The target is a universal stress protein from Eubacteriales.

Target sequence: MFKKILVPVDGSEASRLAVKTAARMAEKFGAEVMLFHVMQLPSPTEMFETFSGKLGEIYYQVKDRIARFGSRVLEDALKDCEGFKVIFKEKAVWGEPAREIIQEAAEGRYDLVVMGSRGWDDVDEWLLGSISQRVVRRCKCPVLVVR

Starting binder sequence: MKTIIEVLTPDGTILLINLHEDLADEDGYYTFAYVSEDGKVYEYRFSAKTGKLTVEVIDDGNVSEAVAKVFDDD

Structure prediction before any mutation:
């Protein structure tokens, strides 16, 4: 049924559920799973307002922290996958999360995106967070949102 | 235009699935699957024409109706 599954991860409880759901599906269907994390820098305006002064040094500190967080998110997601007989791959990219997820799904020819309903930045009581809402609307392959 | 459906699975998980018009089979049905925590495979079959959703538990052979909320994307 499915052969390549894209699983966006951000370390939230919702993304953990998505990882486990995708792992179960991949094991049953003989699919491979791509664990996909998008590292997002604050806008230049946000960086200036937050870190006035030595912007160049602060920029690299912020970038380094975001990259280290991304590595931990992927490591934790792989730990959630222990025990499944599934090929797991991992990838981290810089960019805007919804855009990068939509682009990866198309370019990598994934059969399914499995994602959580909400991420770290979502403060609404909506069924879908802003990232998942955009992915569901724009993505060309099936998107399964779990909660 | 996409059809979006919301399904409550027997194990209490809520699925939201976008269905492209191009993914319908020749009879106008969409098929998708879910695997629960206990390892049971649920195969869902949705008709955009009738709005009906059916579910089969693989290895059980039983088919029953299921409830879906249907949304259209502009």
């Amino acid at each position: 049924m499915f052969k390549k599954i894209l699983v966006p991860v951000d370390g939230s409880e919702a993304s953990r559920l998505a990882v486990k759901t995708a792992a179960r599906m991949a094991e049953k269907f003989g699919a491979e799973v791509m664990l996909f994390h998008v590292m997002q820098l604050p806008s230049p305006t946000e960086m200036f307002e937050t870190f006035s002064g030595k912007l160049g040094e602060i920029y690299y500190q912020v970038k380094d922290r975001i990259a280290r967080f991304g590595s931990r998110v992927l490591e934790d997601a792989l730990k959630d996958c222990e025990g499944f007989k599934v090929i797991f791959k991992e990838k981290a990219v810089w960019g805007e999360p919804a855009r990068e997820i939509i682009q990866e799904a198309a370019e990598g020819r994934y059969d399914l995106v499995v994602m959580g309903s909400r991420g770290w930045d979502d403060v609404d009581e909506w069924l879908l967070g802003s990232i998942s809402q955009r992915v569901v609307r724009r993505c060309k392959c099936p998107v399964l949102v779990v909660r | 235009m996409k059809t979006i459906i919301e399904v409550l699975t027997p194990d209490g998980t809520i699925l939201l699935i976008n269905l492209h018009e191009d993914l319908a089979d020749e009879d106008g049905y969409y098929t998708f699957a879910y695997v629960s925590e206990d390892g049971k495979v649920y195969e869902y079959r949705f008709s955009a024409k009738t709005g009906k959703l059916t579910v089969e538990v693989i290895d059980d052979g039983n088919v029953s109706e299921a409830v879906a909320k249907v949304f259209d994307d502009d």

All structures here are computer models of target and binder together, and all outcomes are predictions drawn from them, not measurements.

## Step 1: I14->H, N18->K, F32->L

These substitutions together scored far below the starting design. On the binder's second strand, I14 had paired backbones with target R147, while N18 had paired with V143 and hydrogen-bonded to the backbone of V136. Binder F32 had no consistent target contact. The variant could not be placed reliably, so disrupted strand pairing is only a possible cause.

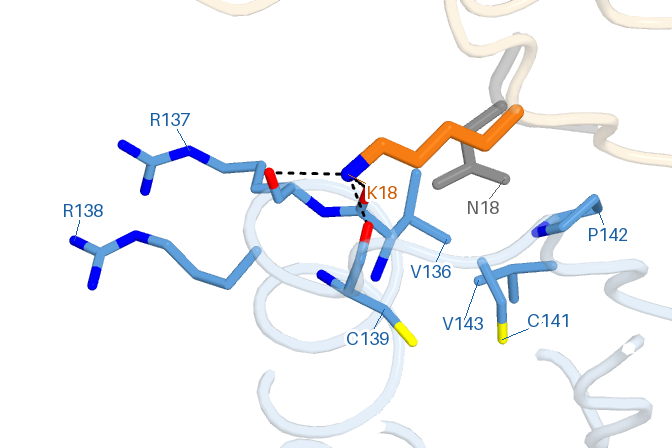
N18->K near target V136, R137 and V143, with the old side chain gray, the new one orange and target residues blue. Dashes in these pictures mark polar contacts in a single prediction; the description keeps to bonds found in a majority of the models.

## Step 2: E37->Q

E37->Q was predicted to be damaging. This binder loop residue only grazed target R24 before and after, and binder F71 gained a contact with target W126. The contacts don't explain the decline, though losing a negative charge near an arginine may have mattered.

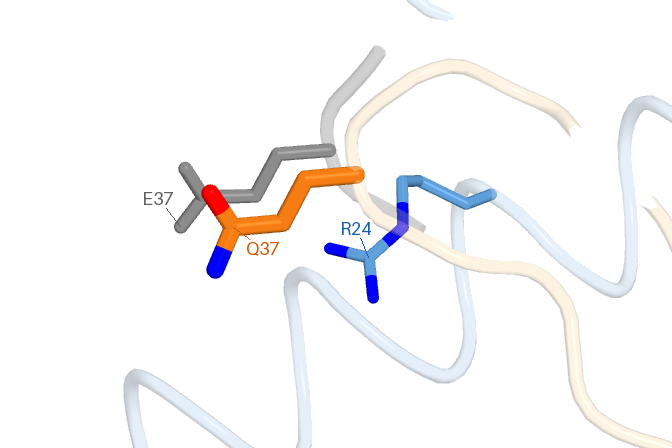
E37->Q beside target R24.

## Step 3: I14->L, V35->F, D73->S

This combination was predicted to bind much more weakly than the starting design. Binder I14 had lain against target R147, V35 against R24, M25, K28 and F29, and D73 had formed a salt bridge with R137. Phenylalanine might crowd the valine's site, and serine cannot make a salt bridge, but no dependable complex emerged to test either idea.

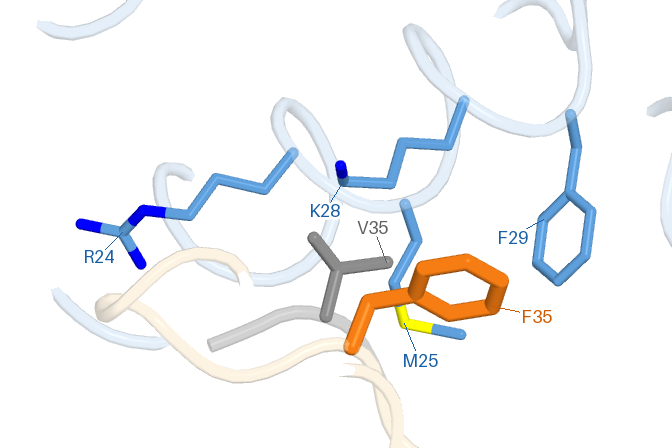
V35->F among target R24, M25, K28 and F29.

## Step 4: K2->F, V35->Y

The pair was inferior by the score. Binder position 2 still touched target R137 but lost the lysine's hydrogen bonds to the backbone of V136 and R137, which a phenyl ring cannot make. Y35 kept the valine's contacts, while neighboring A33 and Y34 left target F29 and T21. Either substitution could have been responsible.

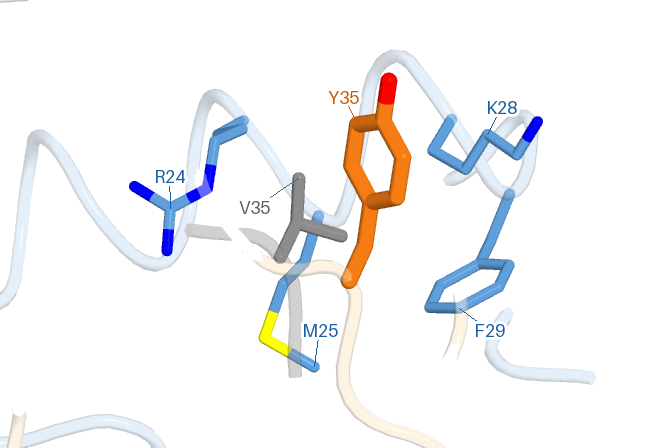
V35->Y with target R24, M25, K28 and F29.

## Step 5: E37->W

E37->W scored below the starting design. Despite its size, the tryptophan only brushed target R24, and binder N18 switched a hydrogen bond from the backbone of target V136 to that of C141. As in step 2, the lost negative charge is a plausible cost.

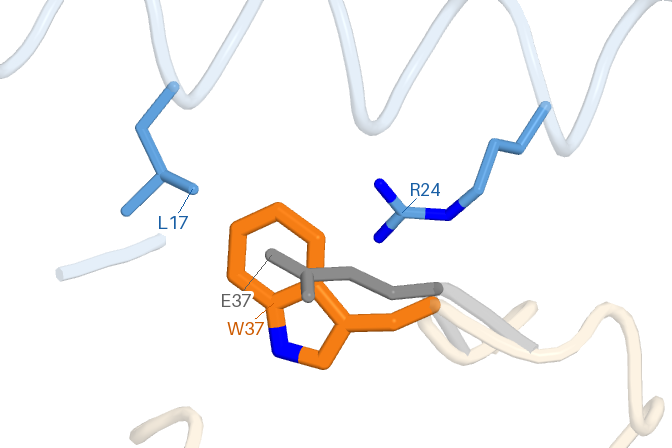
E37->W near target L17 and R24.

## Step 6: L15->D

L15->D was predicted to be severely damaging, and the model found no convincing arrangement of the complex. Leucine on the binder's second strand had rested against target L144. Aspartate probably suits this spot poorly because it is costly to strip water from a charge without offering it a partner.

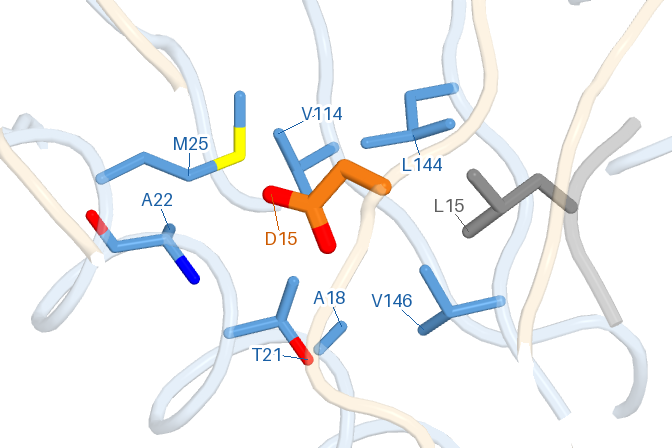
L15->D, overlaid on the earlier design's pose, near target M25, V114, L144 and V146.

## Step 7: L16->E

With L16->E, predicted binding was far weaker. Binder L16 had paired backbones with target V145 and set its side chain against L128. The variant's position on the target was uncertain, but this surface also seems to reject a charge in place of a hydrophobic group.

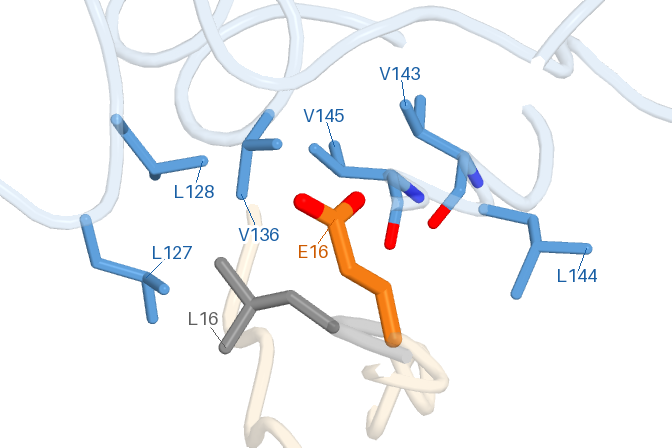
L16->E, overlaid on the earlier design's pose, near target L127, L128 and V145.

## Step 8: I14->E, L16->I

These substitutions scored far above the starting design, and the variant became the current lead. Binder E14 kept the backbone pairing with target R147 and added a salt bridge to it. I16 stayed paired with V145 and extended its side-chain contacts from L128 to L127, V145 and R147. Farther along, binder H20 and D22 gained contact with target P142.

Glutamate complements arginine, and isoleucine is hydrophobic and favors strands. Both plausibly helped, but neither was tested alone.

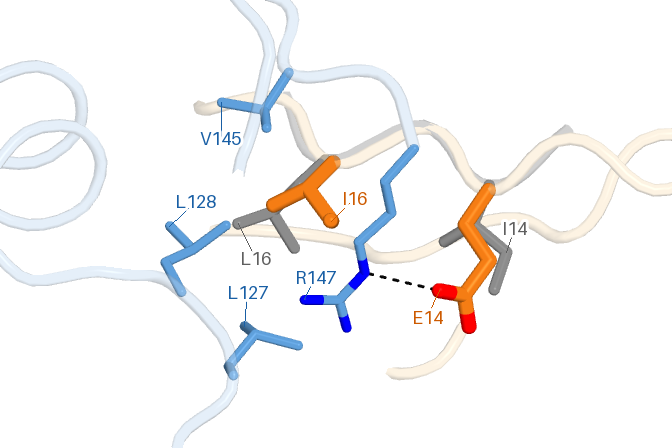
I14->E and L16->I with target L127, L128, V145 and R147.

## Step 9: E14->I, H20->S, L23->D

The three were far inferior to the current lead by the score. Binder position 14 kept its backbone pairing but gave up the salt bridge to target R147. H20 had hydrogen-bonded to the backbone of target K140 and touched K140, C141 and P142, whereas the shorter serine held no lasting contact. L23 had covered target F2 and P142, but aspartate only skimmed P142. Each substitution removed something, so all may have contributed.

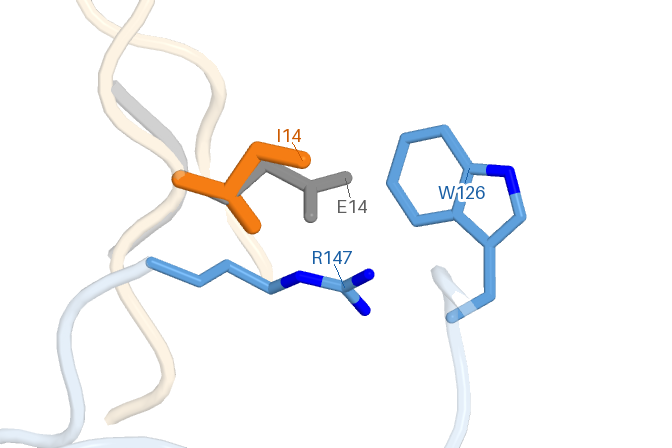
E14->I beside target W126 and R147.

## Step 10: G39->D

G39->D was predicted to be tolerated, scoring about level with the current lead, and was not kept. Glycine on the binder's fourth strand had hardly reached target K28, while aspartate formed a salt bridge with it. Such pairs can be worth little when water competes for both charges.

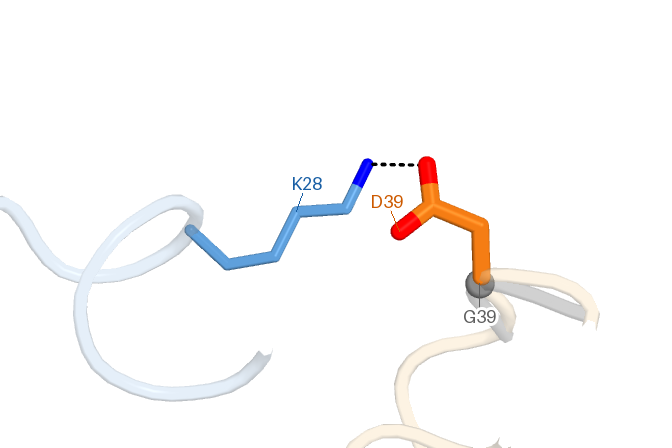
G39->D beside target K28.

## Step 11: D60->T

D60->T was predicted to be advantageous and was carried forward. Neither residue in this binder loop made consistent contact with the target, so the interface offers no explanation. An effect on the binder's own fold or overall charge is possible.

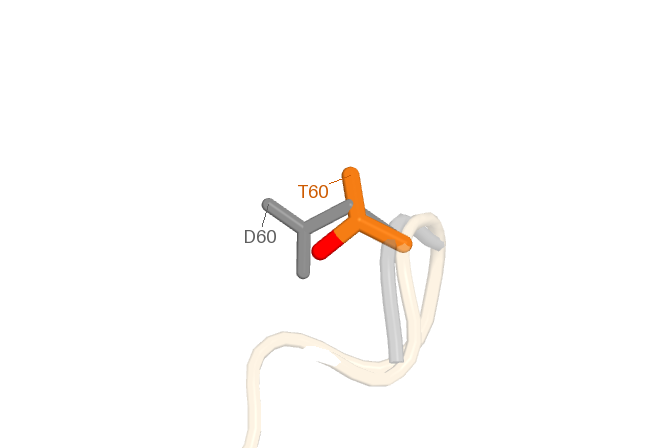
D60->T, with no target residue close enough to be drawn.

## Step 12: T9->A, A24->L, G39->D

This set was superior by the score and became the current lead. Binder positions 9, in the first strand, and 24, in a loop, had no stable target contact before or after. D39 again bridged to target K28, and binder K2 gained contact with target R137. Since G39->D alone had been neutral on an earlier lead, the gain may have come from the other substitutions or the combination.

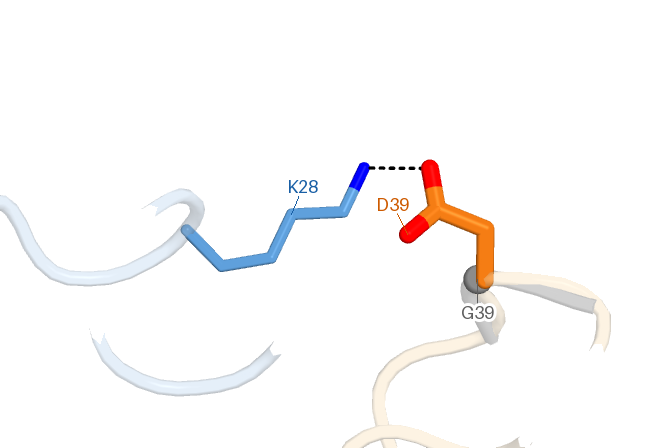
G39->D with target K28.

## Step 13: H20->Y

The H20->Y variant was predicted to bind more weakly than the current lead. Tyrosine kept the histidine's contacts with target K140, C141 and P142, including the hydrogen bond. Elsewhere, binder K2, I17 and V41 lost their packing against target R137, L144 and F29, respectively. The larger ring may have nudged the binder out of place.

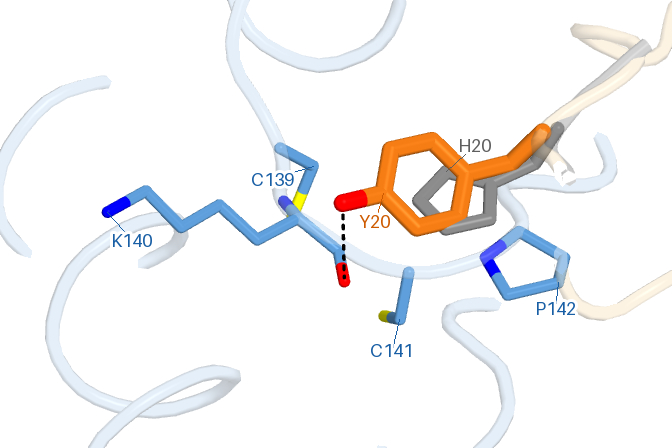
H20->Y beside target C139, K140, C141 and P142.

## Step 14: E14->R, S36->R

Together these scored below the current lead. Binder R14 preserved the backbone pairing but put a positive charge beside target R147 in place of the salt bridge. Position 36 lost its backbone hydrogen bond to target R24, and binder D39 lost its bridge to K28. Both new arginines faced positive target residues, making repulsion a reasonable inference.

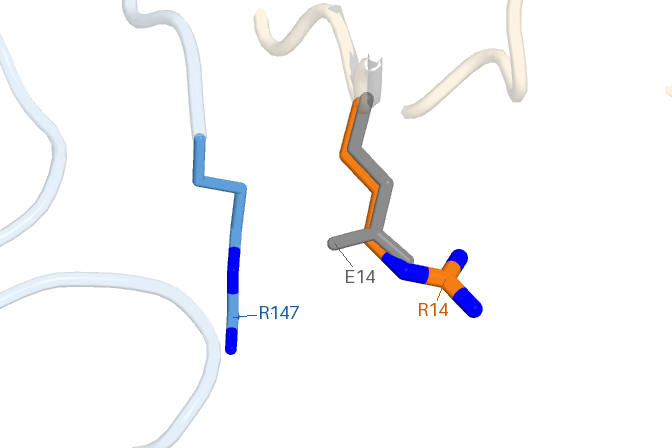
E14->R beside target R147.

## Step 15: K2->H, E43->R

The pair was predicted to be highly damaging. Binder H2 hydrogen-bonded to the backbone of target C139, abandoning the lysine's hold on V136 and R137. Binder I4 and I17 also left target V136 and L144, and N18 lost a hydrogen bond to V143. Histidine may lack the lysine's reach. Binder position 43 had no regular target contact either way, but its charge reversal could have acted indirectly.

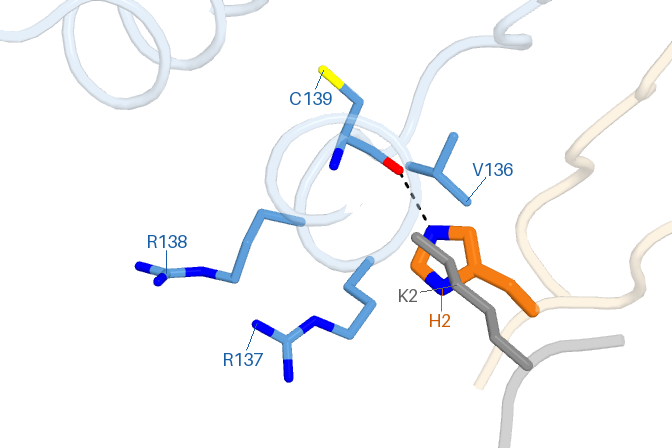
K2->H near target V136, R137, R138 and C139.

## Step 16: I16->Y, L23->D, D39->G

This variant scored far below the current lead. Binder Y16 stayed paired with target V145 and touched L128, but lost L127 and R147, suggesting a poorer fit than isoleucine. D23 again gave up target F2 and most of its contact with P142, while nearby binder H20 lost much of its grip. G39 removed the bridge to target K28, probably a lesser cost given step 10.

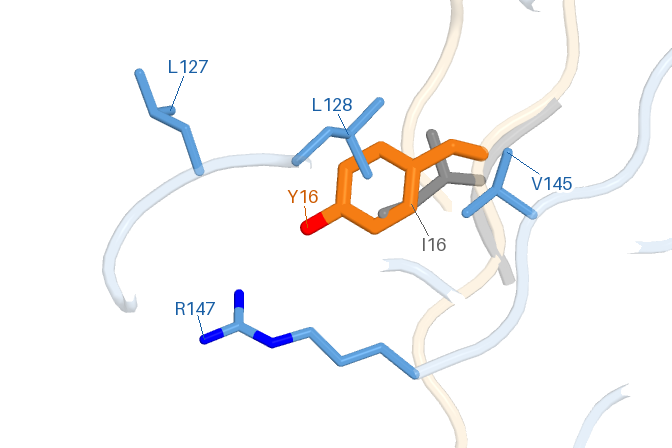
I16->Y with target L127, L128, V145 and R147.

## Step 17: V35->Q, E37->W

Predicted binding became much weaker with these substitutions. Binder Q35 still touched target R24, M25 and K28, but lost the backbone hydrogen bond to R24. W37 now leaned against R24, while binder I4, I17 and Y34 lost target V136, L144 and T21. E37->W had already been unfavorable alone, and a polar glutamine beside target M25 may have added to the cost.

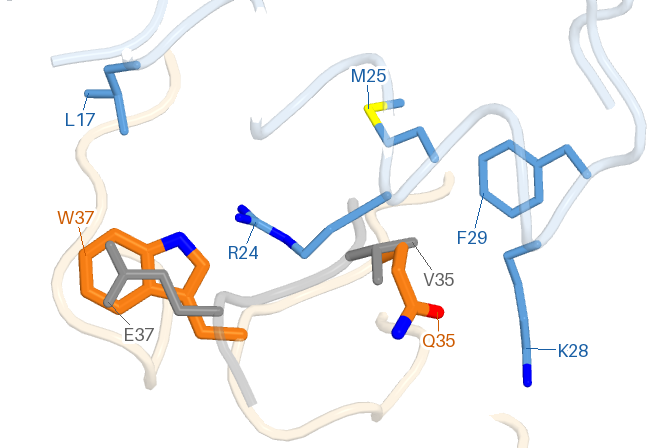
V35->Q and E37->W near target L17, R24, M25, K28 and F29.

## The overall best design

The design from step 12 was the best, scoring far above the start with a confidently modeled interface. It carried T9->A, I14->E, L16->I, A24->L, G39->D and D60->T.

Final binder sequence: MKTIIEVLAPDGTELIINLHEDLLDEDGYYTFAYVSEDDKVYEYRFSAKTGKLTVEVIDTGNVSEAVAKVFDDD

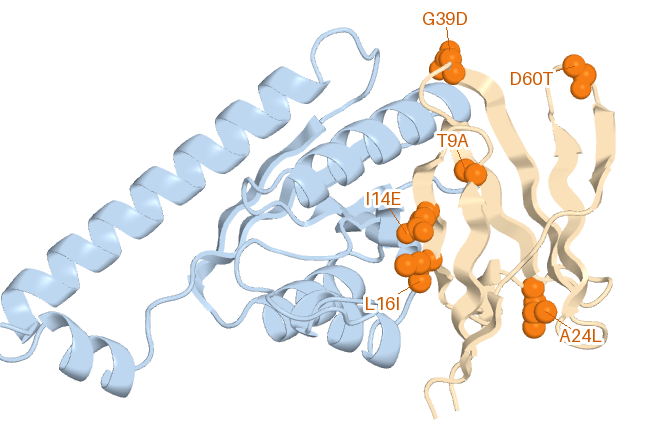
The final complex, with the target pale blue, the binder pale orange and side chains that differ from the start as orange spheres.

## What this target wants

The predictions favor a binder strand that pairs with the target's last strand, with binder positions 14, 16 and 18 bonded to the backbones of R147, V145 and V143. They favor hydrophobic side chains at 15 and 17 against target L144, and at 16 against L127 and L128. The largest gain combined isoleucine at 16 with glutamate at 14, facing R147.

Around that strand, the favored design keeps binder K2 and N18 hydrogen-bonded to the backbone around target V136, H20 against K140 through P142, and hydrophobic L23 over F2 and P142. Binder V35 and V41 cover the target helix bearing M25 and F29, and every variant that replaced V35 with something larger fared worse, though always alongside other substitutions.

Acidic residues appear to suit the target's basic rim, with binder E6 and E14 at R147, E37 near R24 and D73 at R137. The bridge from D39 to K28 seems optional. The predictions argue against acidic residues at binder positions 15 and 16, and probably 23, against positive charges facing target arginines, and against larger rings at 20 or 37.